Designing an antibody Fv against Arabidopsis HUA2

The target sequence comes from ENHANCER OF AG-4 protein 2 (HUA2) of Arabidopsis thaliana: EAAISRDAFEGMLETLSRTRESIGRATRLAIDCAKYGLASEVVELLIRKLESESHFHRKVDLFFLVDSITQHSHSQKGIAGASYVPTVQAALPRLLGAAAPPGTGASDNRRKCLKVLKLWLERKVFPESLLRRYIDDIRASG

The starting binder is an antibody Fv, with heavy and light variable domains: VH: QVQLVESGGGLVKPGGSLRLSCAASGFTFSDYYMSWIRQAPGKGLEWVSYISSSGSTIYYADSVKGRFTISRDNAKSSLYLQMNSLRAEDTAVYYCARESLTDEYNPWEGYFDYWGQGTLVTVSS VL: DIQMTQSPSSLSASVGDRVTITCQASQDISNYLNWYQQKPGKAPKLLIYDASNLKTGVPSRFSGSGSGTDFTFTISGLQPEDIATYYCQQYDNLPLTFGGGTKVEIK

The site on the target is mostly helical. It includes hydrophobic Ile23 and Phe64, polar His74 and Ser75, acidic Asp67, Asp108 and Glu122, and basic Arg18, Arg20, Arg111, Lys112, Lys115 and Arg123. Numbering runs sequentially along each chain and follows no antibody scheme.

All structures and binding outcomes here are computed predictions, not measurements. Each design is made from the template, the best binder so far, which at first is the starting Fv.

Design 1 changes heavy Glu109 to Ser, Tyr111 to Ala and Tyr114 to Ile. The predicted hold on the target is as poor as the template's. CDR-H3 sheds a charge and two aromatic rings, but neither Fv can be placed reliably on the target, so there are no contacts to compare. The template stays.

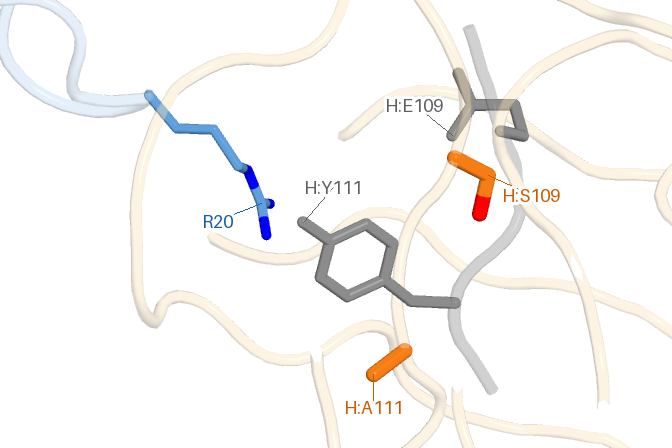
Heavy Glu109 to Ser and Tyr111 to Ala near target Arg20, with old side chains gray, new ones orange and target residues blue. In every panel, a dashed line is a polar contact in that particular model; the discussion ignores those that don't recur across predictions.

With heavy Asn106 to Ser and Glu109 to Ser, design 2 likely ranks alongside the template. Shortening these two polar CDR-H3 side chains leaves the docking uncertain, and the edits are dropped.

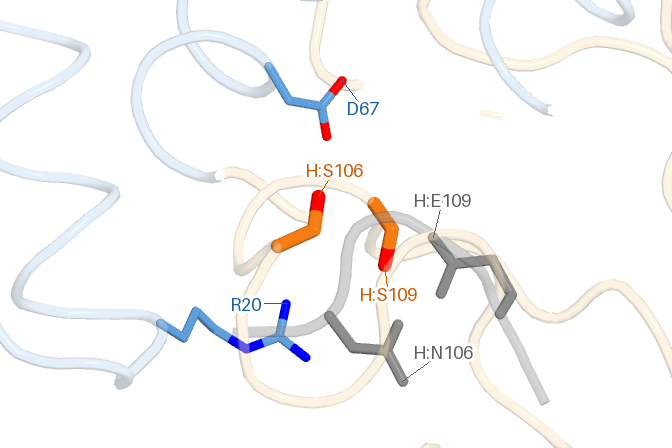
Heavy Asn106 to Ser and Glu109 to Ser, with target Arg20 and Asp67.

Once heavy Glu109 goes to Ser and light Ser30 to Tyr, design 3 is expected to grip about as weakly as the template. A large ring in CDR-L1 offers more surface to bury, yet no dependable interface forms, and neither edit is kept.

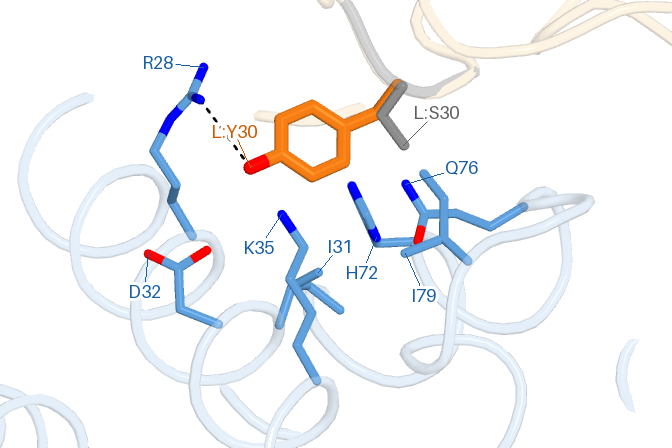
Light Ser30 to Tyr, with the old binder laid onto the new pose, near target Arg28, Asp32 and His72.

Design 4 takes heavy Ser52 to Thr, Ser53 to Tyr and Glu109 to Ser, which leaves predicted affinity as poor as it was. Added bulk in CDR-H2 does not settle where the Fv sits, and the template stands.

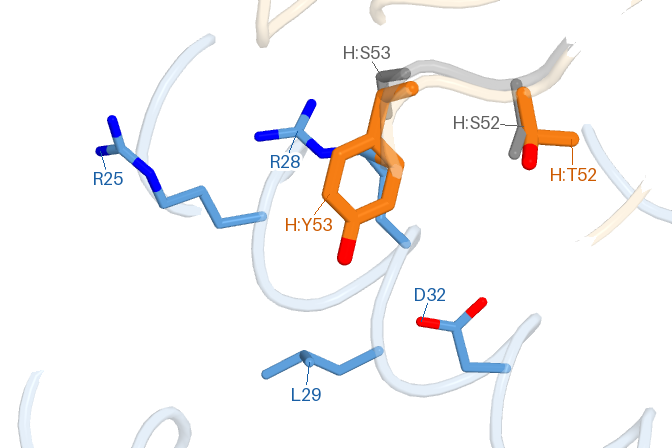
Heavy Ser52 to Thr and Ser53 to Tyr, with the old binder overlaid on the new pose, near target Arg25, Arg28 and Leu29.

In design 5, editing heavy Ser54 to Tyr, Thr57 to Asp and Glu109 to Ser neither raises nor lowers predicted affinity. CDR-H2 gains a ring and a negative charge without finding a definite binding mode, so these edits are set aside.

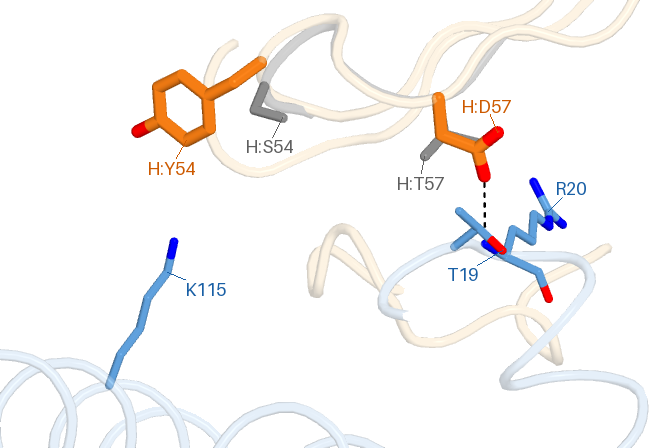
Heavy Ser54 to Tyr and Thr57 to Asp, with the old binder overlaid on the new pose, near target Thr19, Arg20 and Lys115.

Design 6 changes heavy Asp31 to Ser, Thr57 to Asp and Glu109 to Ser. The modelled hold is neither tighter nor looser. Acids leave CDR-H1 and CDR-H3 and one enters CDR-H2, with placement still unresolved. Although it ranks just as poorly, this design becomes the template, carrying all three edits forward.

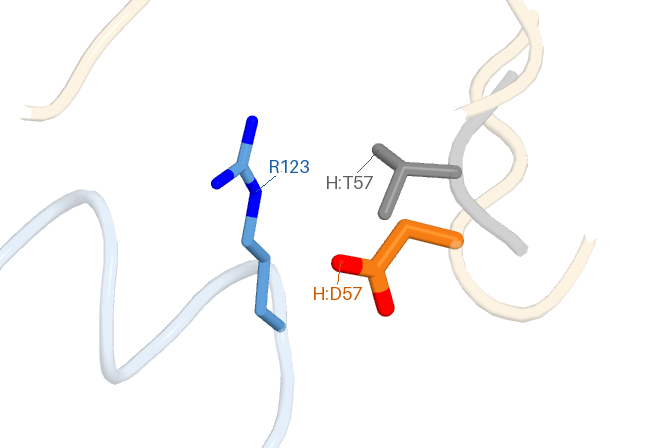
Heavy Thr57 to Asp, with target Arg123.

With heavy Ser31 to Asp, Asp57 to Thr and Trp108 to Phe, design 7 likely ranks as low as the template. Two edits restore starting residues and the third shrinks a CDR-H3 ring. No trustworthy contacts emerge, and design 6 remains the template.

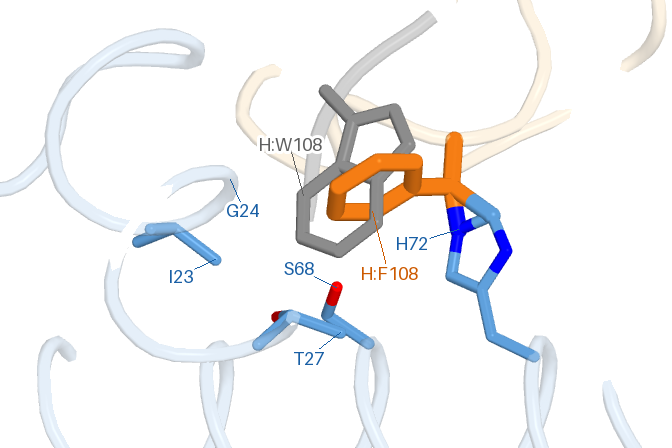
Heavy Trp108 to Phe, with the old binder overlaid on the new pose, near target Ile23, Thr27 and Ser68.

Once heavy Asp57 goes to Tyr, light Ser30 to Asp and light Leu94 to Arg, design 8 is predicted to grip far more tightly than the template. An uncertain placement gives way to a defined interface. In CDR-H2, heavy Tyr57 hydrogen-bonds to target His74 and lies against both His74 and Arg123. In CDR-L1, light Asp30 forms a salt bridge with target Arg111, and in CDR-L3, light Arg94 forms one with target Glu122.

Each new charge also has a like-charged target neighbour, Asp108 for the aspartate and Arg123 for the arginine. The salt bridges and aromatic packing plausibly outweigh that repulsion, but the edits arrive together and none can take sole credit. This is the new template.

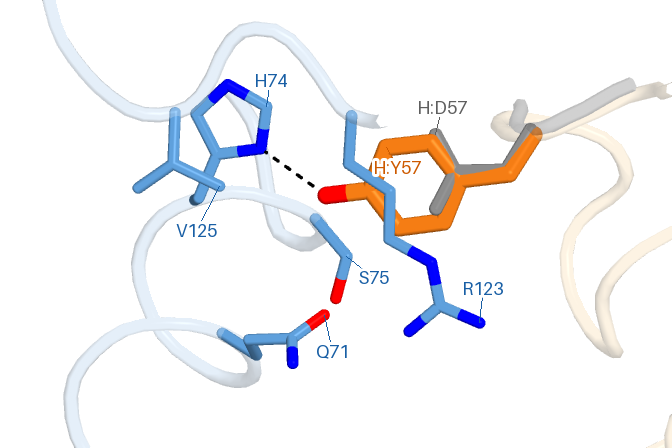
Heavy Asp57 to Tyr, with target Gln71, His74, Ser75 and Arg123.

Design 9 takes heavy Tyr57 to Gln, heavy Pro107 to Val and light Arg94 to Leu, which greatly weakens predicted affinity. The Fv no longer docks convincingly. It gives up the ring against target His74, the charge paired with target Glu122, and a proline that rests on target Phe64 and Asp67 and may stiffen CDR-H3. Any of these losses could matter, and light Asp30 does not make up for them. The edits are discarded.

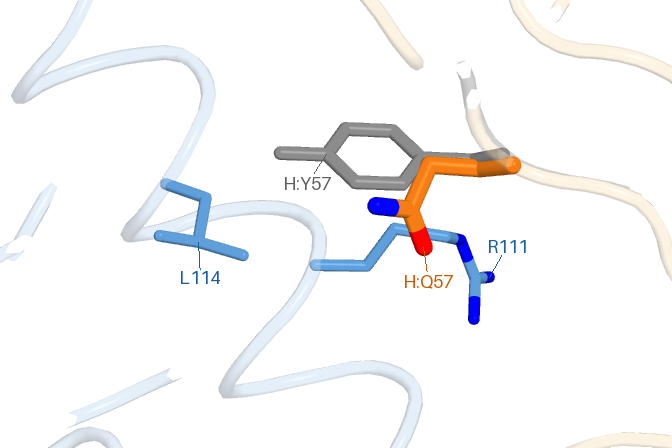
Heavy Tyr57 to Gln, with the old binder overlaid on the new pose, near target Arg111 and Leu114.

In design 10, editing heavy Asp31 in place of Ser, heavy Ser35 to His, heavy Asp103 to Arg, light Asn93 to Asp and light Leu96 to Phe boosts predicted affinity. Heavy Arg103 in CDR-H3 keeps the aspartate's main-chain hydrogen bond with target Arg20 and adds packing against target Thr19. Its neighbour, heavy Glu104, gains a salt bridge with target Arg18. In CDR-L3, light Asn93 only grazes target Lys115, whereas Asp93 pairs with target Lys118.

The other three positions make no lasting contact before or after. Better charge pairing may explain the gain, though no edit is tested alone. All five enter the template.

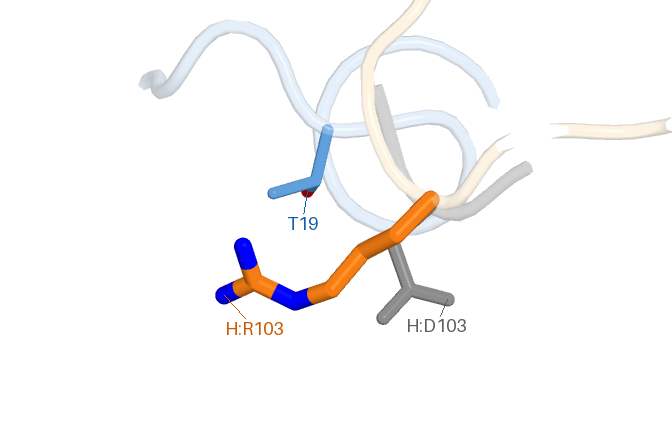
Heavy Asp103 to Arg, with target Thr19.

Design 11 changes heavy Asp31 to Glu and light Phe96 to Leu. The computed hold is tighter. One edit lengthens a CDR-H1 acid and the other restores the original CDR-L3 leucine. Neither position touches the target consistently in either form, so the contacts do not explain the gain. This design becomes the template.

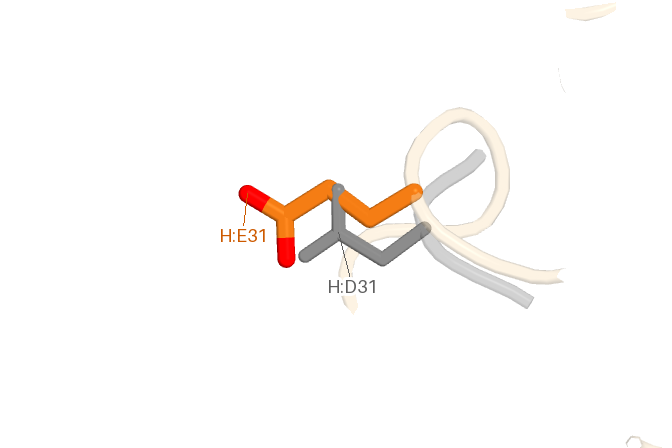
Heavy Asp31 to Glu, with no target residue close enough to draw.

With heavy Ser109 to Ala and light Asp30 to Glu, design 12 likely ranks alongside the template. Heavy position 109 has no stable target contact with or without its hydroxyl. Light Glu30 keeps the salt bridge to target Arg111 and adds one to Lys112, while staying near target Asp108. The extra pairing brings no evident benefit, and the template is retained.

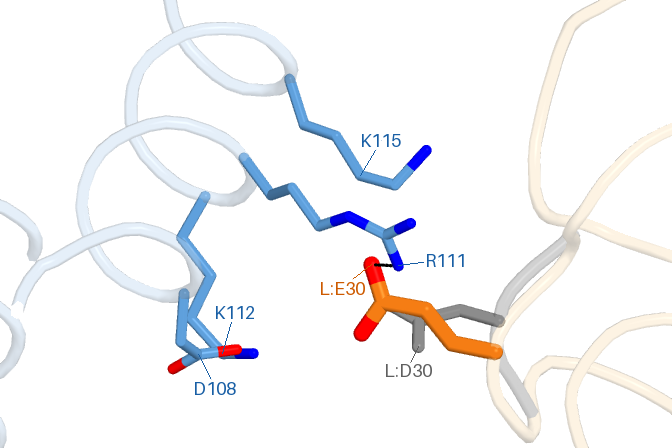
Light Asp30 to Glu, with target Asp108, Arg111, Lys112 and Lys115.

Once heavy Ser100 goes to Thr and light Asp30 to Glu, design 13 is expected to grip about as tightly as the template. Heavy position 100 in CDR-H3 engages no target residue steadily, and light Glu30 now bridges only to target Arg111. Heavy Thr102 gains a hydrogen bond to target Arg20, but heavy Leu101 loses its packing there, and heavy Ser56 and Tyr57 lose contacts with target Ser75. These shifts may offset one another. The template is unchanged.

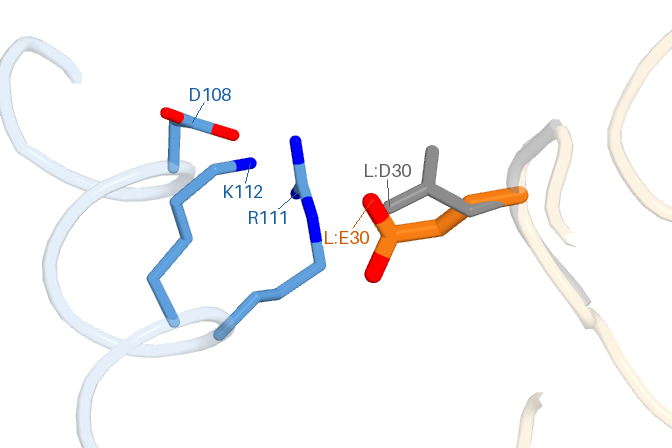
Light Asp30 to Glu, with target Asp108, Arg111 and Lys112.

Design 14 takes heavy Ser56 to Asn and light Asp30 to Glu, which leaves predicted affinity about as it is. In CDR-H2, asparagine reproduces serine's packing and hydrogen bond at target Ser75, and light Glu30 again pairs with target Arg111. Light Asp28 loses its bridge to that arginine, while heavy Leu101 and Pro107 lose packing with target Arg20 and Asp67, respectively, at no clear net cost. The edits are not kept.

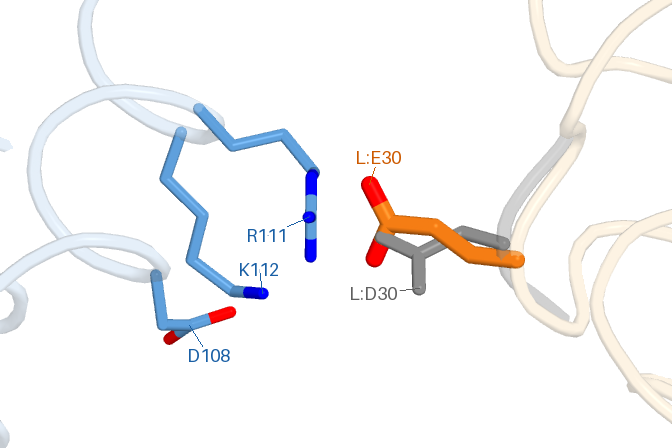
Light Asp30 to Glu, beside target Asp108, Arg111 and Lys112.

The best overall is design 11, which has a confidently modelled interface and is predicted to bind far better than the start. It carries heavy Glu31, His35, Tyr57, Arg103 and Ser109, and light Asp30, Asp93 and Arg94.

Its sequence is: VH: QVQLVESGGGLVKPGGSLRLSCAASGFTFSEYYMHWIRQAPGKGLEWVSYISSSGSYIYYADSVKGRFTISRDNAKSSLYLQMNSLRAEDTAVYYCARESLTREYNPWSGYFDYWGQGTLVTVSS VL: DIQMTQSPSSLSASVGDRVTITCQASQDIDNYLNWYQQKPGKAPKLLIYDASNLKTGVPSRFSGSGSGTDFTFTISGLQPEDIATYYCQQYDDRPLTFGGGTKVEIK

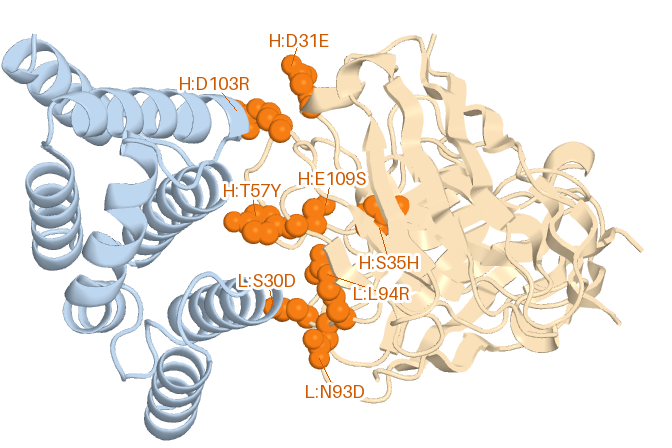
The whole final complex, with the target pale blue, the binder pale orange and side chains that differ from the start as orange spheres.

The predictions favor aromatic heavy-chain contacts supported by matched charges. Heavy Tyr57 lies against target His74 and Arg123, with heavy Tyr33, Tyr50 and Tyr59 gathered around target Glu122 and Arg123. Heavy Tyr105 covers target Ile23 and Phe64, and heavy Trp108 meets target Phe64, Lys112 and Lys115. Heavy position 103 holds target Arg20 through its backbone, as either Asp or Arg.

The target's basic residues are met by acids: heavy Glu104 for Arg18, light Asp92 for Lys115, and light Asp28 and Asp30 for Arg111, with Glu apparently serving as well at position 30. The light Asp93 bridge is absent from the final model and is less certain. Target Glu122 is matched by a base, light Arg94. The predictions argue against replacing heavy Tyr57, heavy Pro107 and light Arg94 together, and against assuming that one more salt bridge means a tighter hold.